# Tuning a minibinder against a GIY-YIG domain protein

The target was a GIY-YIG domain-containing protein from Eubacteriales.

Target sequence: MCYTYIIRCKNNTLYTGYTTDIIRRMEEHKKGINSKYTRAKGFDKLEVFFESDSKSQAMKLEYYIKKLSKSKKIWIINNPEFFIDEVKDKFQISIGKINKS

Starting minibinder sequence: GLLDIERDGNRYVLTFENEDDDDPPRIAFQIPADGSRLPVYLDSDDGVEVPFPTDMPEDRAEAVRQARIHLEAAGVEVPAQ

Modelled complex:
């Protein structure tokens, strides 16, 4: 599976990224490795992530989200199911979940 | 505006900031030695690239336009596409 995610940094900015392994990537952001952005800004938390079965689709979604305003990214974080419906003609995605049971 | 240019041989990754958020897309260009068609990619910061989406031709054209401005200012010739 391929993932597109939004994280919050310690300076309250948002960062959108792509990965195939959410747990590994969040640990890298937490340690400030393999990302100039989170090394400089500090990782705070994973806000939301989306799942697709296509690398091209997930990276296209990353590009799409990066071009949005900060207020729209905050709306996505708070309304991920509405966002999926809003973009269903362009993207075939679902809300990612980390198994916490 | 342009935040960063990363160069590796004839490959360039440009990072563009937007007005409202410092969460820039990363666009990669491979400048061919023979002036052939300019390959354009979306680049992730997790080591993966995909060809720029074919269903976003206006976005691709804008990315190429911006790349030409900034790369030519840095002394890199960008082929016409």

All structures and binding outcomes described here were computed, not measured.

## The binder's acidic loop and other contact sites

The first candidate paired Asp46 to Lys with Phe52 to Asp. Should the binder carry both, the prediction went, its affinity would fall steeply. In the starting design, Asp46 hydrogen-bonded to target Thr19 and formed a salt bridge with target Arg24, while Phe52, in another loop, rested against target Tyr63. The candidate could not be placed reliably on the target. A positive charge facing arginine and the loss of an aromatic contact were both plausible causes.

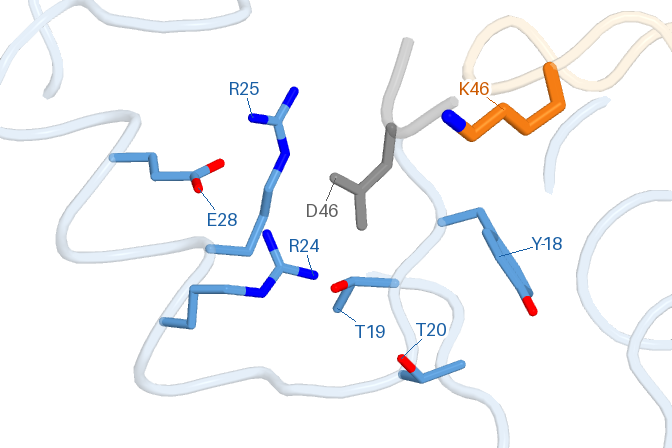
Asp46 to Lys overlaid on the earlier pose, with the old side chain gray, the new one orange, and target residues including Thr19, Arg24 and Glu28 blue. Only one of the repeated predictions is pictured each time, with dashes for its possible hydrogen bonds; the text follows the consensus of the predictions, so the two can differ.

Next it was Asp22 to Arg together with Asp45 to Asn, and predicted binding worsened greatly. The backbone of strand residue Asp22 had hydrogen-bonded to target Tyr37, and loop residue Asp45 had engaged target Tyr15 and Arg25. No dependable pose emerged. Both swaps removed negative charge near a basic surface, but their effects could not be separated.

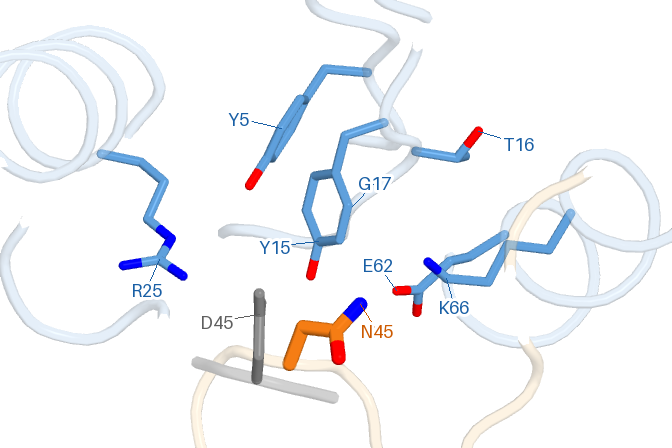
Asp45 to Asn overlaid on the earlier pose, near target Tyr15, Arg25 and Glu62.

Binding was evaluated for Ala63 to Val, which was predicted neither to help nor to hurt. The alanine, in the binder's helix, had no lasting contact with the target, and valine only grazed target Tyr63. The starting design remained the template, the best design so far and the basis for the next candidate.

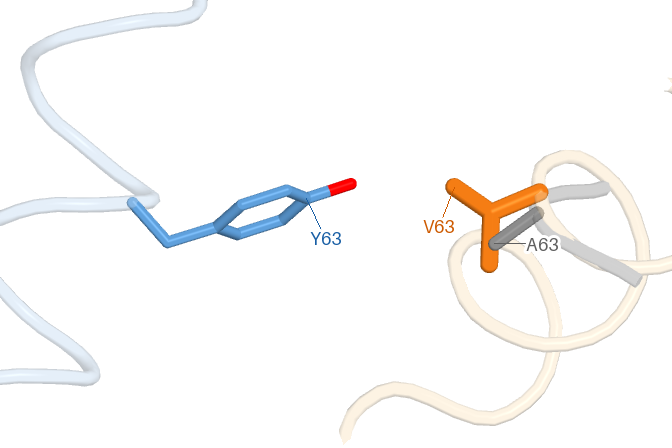
Ala63 to Val on the binder, beside target Tyr63.

For the Asp45 to Ile candidate, computed affinity declined sharply. Aspartate had offered a hydrogen bond to target Tyr15 and a salt bridge to target Arg25. Isoleucine's hydrocarbon side chain can make neither, which may be why no convincing bound arrangement was found.

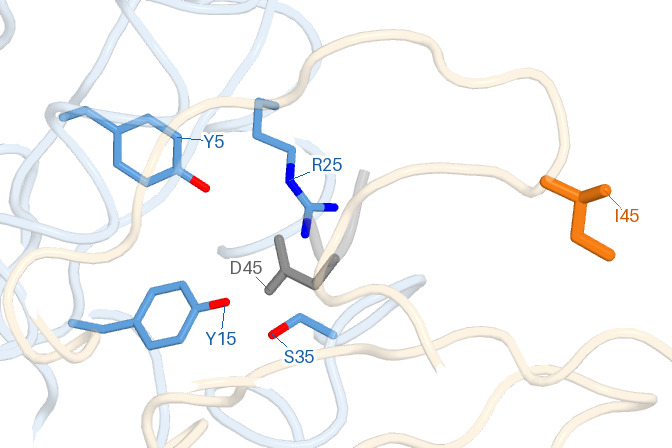
Asp45 to Ile overlaid on the earlier pose, with target Tyr5, Tyr15, Arg25 and Ser35.

Val48 to Gly plus Ala63 to Val: a better predicted binder. Val48, on a strand, had leaned on target Tyr18, Lys55 and Met59, which glycine hardly reached, and Val63 again only skimmed target Tyr63. Elsewhere, binder Pro24 settled against target Tyr37, and binder Asp45 lost its backbone hydrogen bond to target Arg25.

Since Val63 alone had changed little, glycine was the likelier cause, perhaps by letting the binder seat differently, though it was never tried alone. Both swaps entered the template.

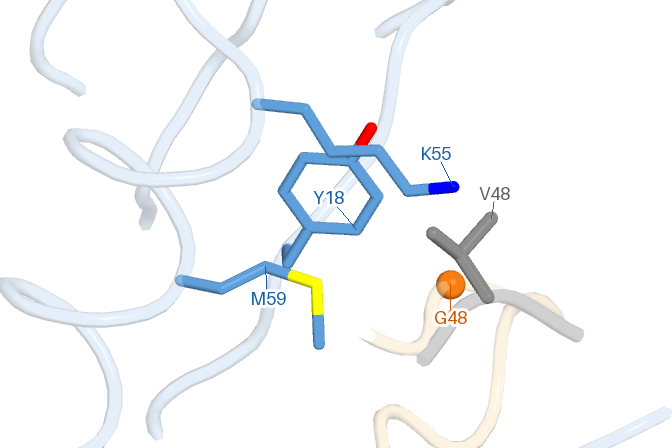
Val48 to Gly, facing target Tyr18, Lys55 and Met59.

## Salt bridges across the interface

With Asp23 to Gln, the binder was predicted to be far looser than the template. This strand aspartate had hydrogen-bonded to target Thr16 and formed salt bridges with target Lys66 and Lys73. Gln23 kept the bond to the Thr16 backbone and used its own backbone to bond with target Leu14 and Tyr37. However, its salt bridges were gone, as was the one between binder Asp45 and target Arg25. The new hydrogen bonds apparently could not replace that charge pairing.

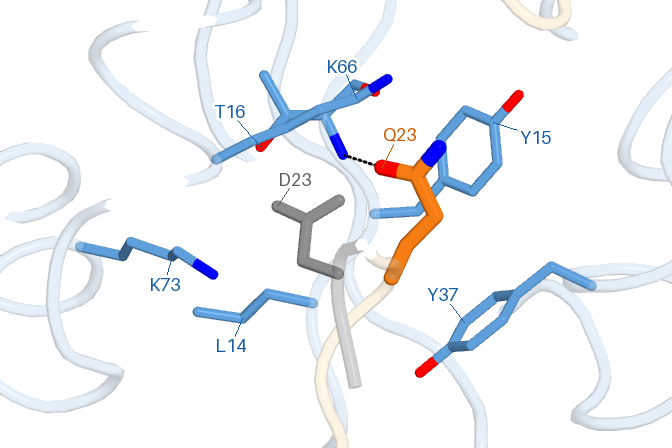
Asp23 to Gln among target Leu14, Thr16, Tyr37, Lys66 and Lys73.

Should the binder carry Glu6 to Tyr, its affinity was expected to fall. Glu6, on the first strand, had formed a salt bridge with target Lys36, whereas tyrosine found no stable partner. Binder Asp23 also stopped nestling against target Lys66. The missing charge was the simplest explanation.

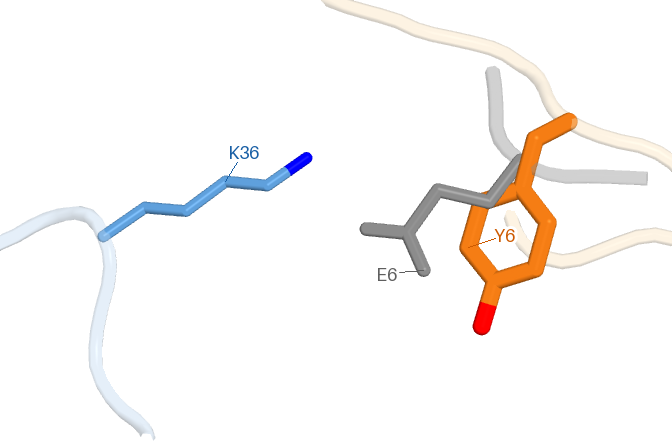
Glu6 to Tyr, near target Lys36.

Then it was the turn of Asp45 to Ser, and modelled binding worsened. In this template, the loop aspartate hydrogen-bonded to target Tyr15 and Ser35 and paired with target Arg25. Serine retained only the Tyr15 bond, suggesting that a small polar group was no substitute for a carboxylate.

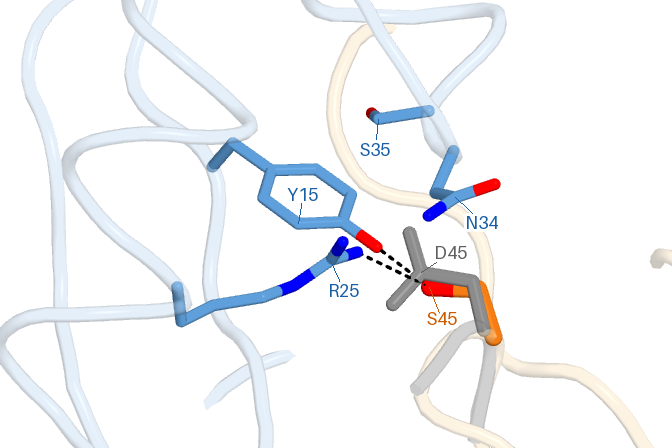
Asp45 to Ser, with target Tyr15, Arg25, Asn34 and Ser35.

## On and away from the target's Met59 and Tyr63 helix

Binding was evaluated for Asp59 to Trp, which was predicted to hurt it. From the binder's helix, Asp59 had hydrogen-bonded to target Tyr63 and formed a salt bridge with target Lys67. Tryptophan lay across target Tyr63, Tyr64 and Lys67 without those polar links, and binder Met56 lost contact with target Tyr63. The broader surface seemed a poor trade.

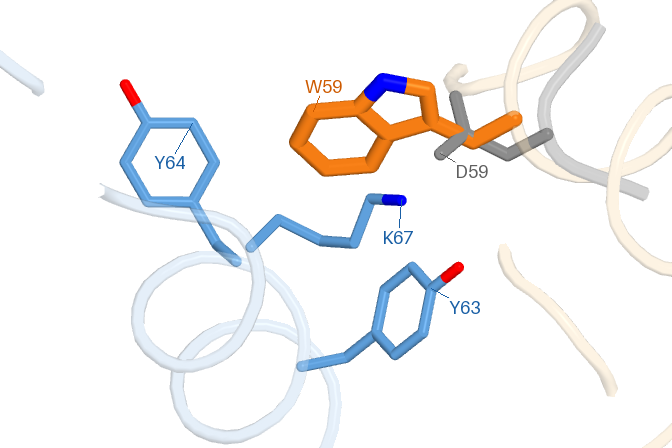
Asp59 to Trp, with target Tyr63, Tyr64 and Lys67.

For the Pro25 to Leu candidate, predicted affinity improved. At this strand position the template's proline lay against target Tyr63, while leucine also reached target Lys66. Binder Thr15 gained a hydrogen bond and close contact with target Tyr37, and the backbone of binder Asp22 bonded to target Lys41. Leucine's longer reach may have helped, as may releasing the backbone from proline's ring. Leu25 joined the template.

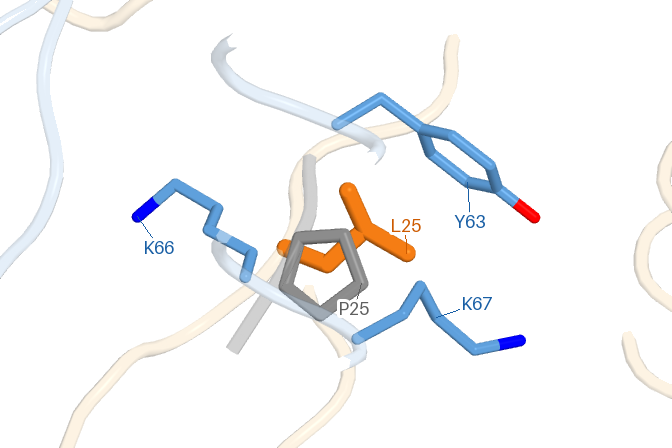
Pro25 to Leu, beside target Tyr63, Lys66 and Lys67.

Val50 to Gln: a weaker binder, by prediction. Valine, on a strand, had fitted against target Lys55, Ser56 and Met59, and glutamine kept only Met59. Binder Ser44 found a hydrogen bond to target Glu62, but binder Leu42 parted from target Met59 and binder Asp4 lost its salt bridge to target Lys36. A compact nonpolar side chain appeared to suit this site better.

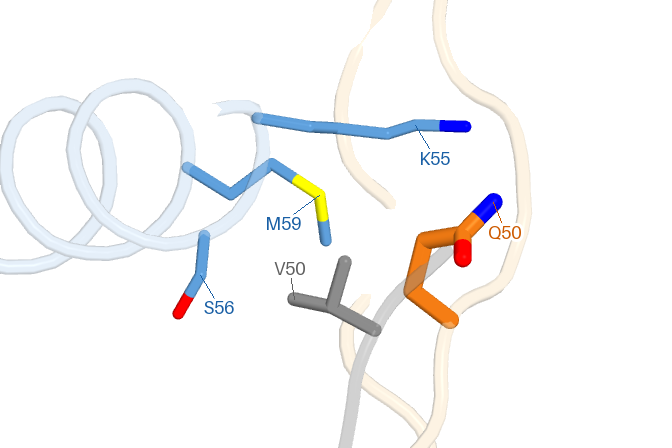
Val50 to Gln, facing target Lys55, Ser56 and Met59.

With Ala80 to Glu, the binder was computed to be on par with the template. Neither side chain made a lasting target contact from this loop near the binder's C-terminus, so the extra charge presumably had nothing to pair with. The swap was not kept.

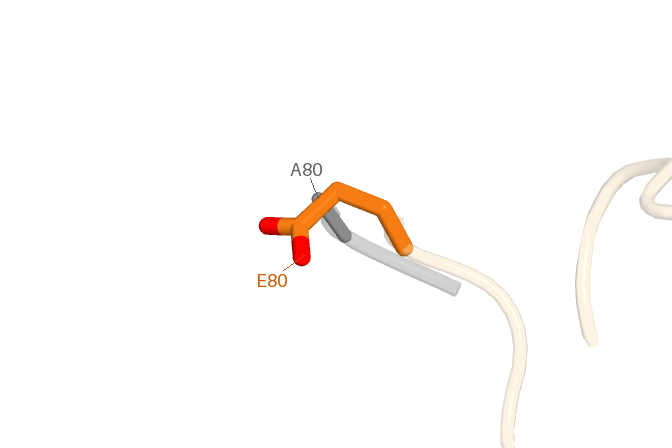
Ala80 to Glu, with no target residue close enough to be drawn.

Should the binder carry Leu25 to Phe, its affinity was expected to hold steady. The ring preserved leucine's contacts with target Tyr63 and Lys66 and extended to target Lys67, but binder Thr15 lost its hydrogen bond to target Tyr37. Gain and loss may have cancelled, and the template kept leucine.

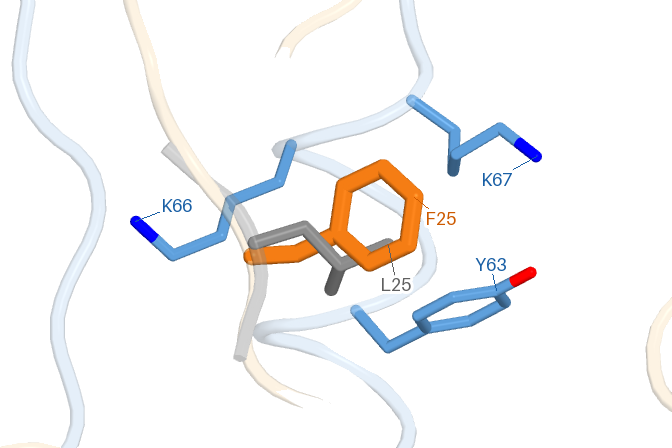
Leu25 to Phe, beside target Tyr63, Lys66 and Lys67.

## The binder's middle strands and adjoining loops

Next it was Asp22 to Gly, and predicted binding improved. Asp22 had reached target Lys41 through a backbone hydrogen bond, with no salt bridge from its side chain, and glycine merely brushed that lysine. Nearby, binder Asn18 and Asp20 gained hydrogen bonds to the target backbone at Leu68 and Lys70, respectively.

Glycine's flexibility may have let these neighbours settle in. That apparently outweighed the lost hydrogen bond between binder Asp45 and target Tyr15, and the approach of binder Arg26 to the similarly charged target Lys36. Gly22 was carried into the template.

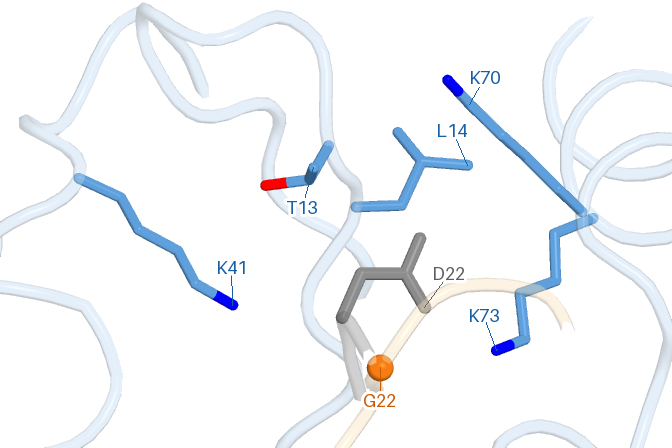
Asp22 to Gly, with target Thr13, Leu14, Lys41, Lys70 and Lys73.

Binding was evaluated for Asp43 to Pro, which hurt it in the prediction. Both residues made only glancing contact with target Met59, so direct contacts did not explain the result. Amid gains elsewhere, binder Asp23 lost its snug fit against target Thr16 and Lys66. Proline lacks a backbone amide hydrogen and often distorts strands, which may have happened to this one.

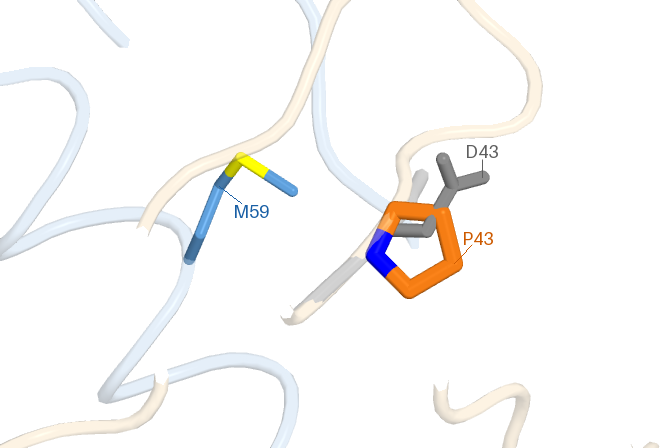
Asp43 to Pro, near target Met59.

For the candidate combining Thr15 to Lys with Phe52 to Glu, modelled affinity declined steeply. Thr15, on a strand, had touched and hydrogen-bonded to target Tyr37, while lysine held on to nothing. Glu52 gave up phenylalanine's contact with target Tyr63 and scarcely reached target Lys55. The salt bridge from binder Glu6 to target Lys36 also disappeared. Either swap, or both, could have been responsible.

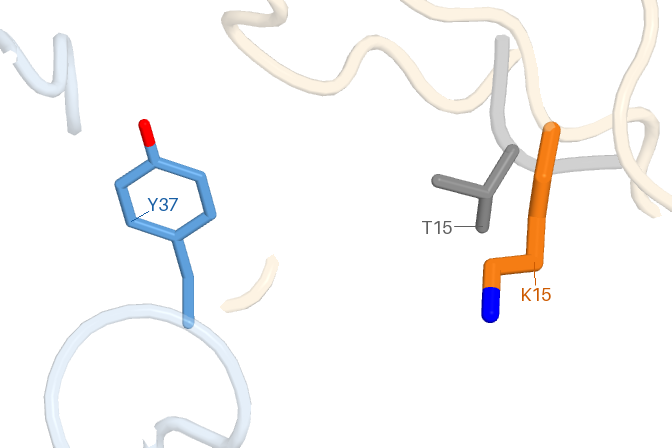
Thr15 to Lys, beside target Tyr37.

Asp45 to Tyr: a poorer predicted binder. The template's aspartate paired with target Arg25 and lay against target Tyr37, whereas tyrosine rested on target Ser35. Binder Glu6 also lost its salt bridge to target Lys36, and binder Thr15 its hydrogen bond to target Tyr37. As with isoleucine and serine, removing the charge beside target Arg25 was a plausible cause.

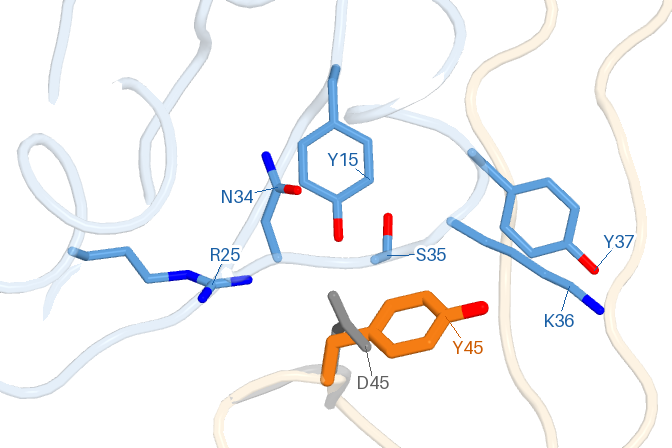
Asp45 to Tyr, with target Arg25, Ser35, Lys36 and Tyr37.

## The interface as a whole

The best design carried Asp22 to Gly, Pro25 to Leu, Val48 to Gly and Ala63 to Val. It was predicted to bind far better than the starting design, with a confidently modelled interface.

Final sequence: GLLDIERDGNRYVLTFENEDDGDPLRIAFQIPADGSRLPVYLDSDDGGEVPFPTDMPEDRAEVVRQARIHLEAAGVEVPAQ

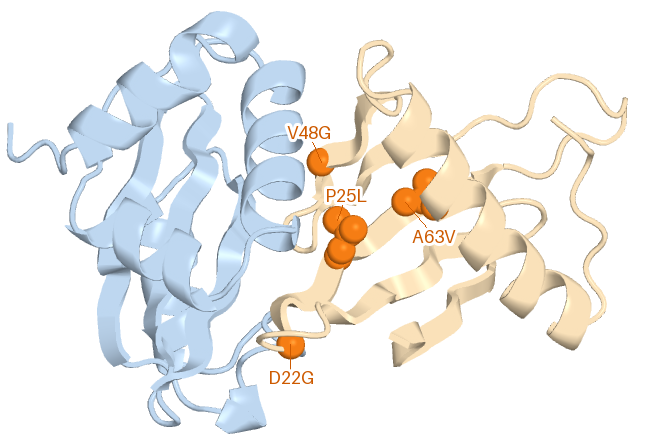
The final complex, with the target pale blue, the binder pale orange and the side chains that differ from the start as orange spheres.

The predictions favored acidic side chains placed where they could pair with the target's lysines and arginines. Binder Asp23 met target Lys66 and Lys73, binder Asp45 met target Arg25, binder Glu6 met target Lys36, and binder Asp59 hydrogen-bonded to target Tyr63 near Lys67. Every neutral replacement tried at these positions lowered predicted binding. Binder Asp46, opposite target Arg24, probably belonged with them, though it was changed only alongside another swap.

Along the target's helix, the predictions favored nonpolar contacts: a compact valine at binder position 50 against target Met59, and leucine or phenylalanine at binder position 25 against target Tyr63 and Lys66. Binder Phe52 and Thr15, each beside a target tyrosine, also looked worth keeping, although that evidence came from paired swaps.

Glycine was favored at binder position 22 and probably at 48, where less direct contact came with new contacts elsewhere. The changes to avoid, by these predictions, were proline at binder position 43, a long polar side chain at 50, and trading a well-paired carboxylate for bulk or neutral hydrogen bonding.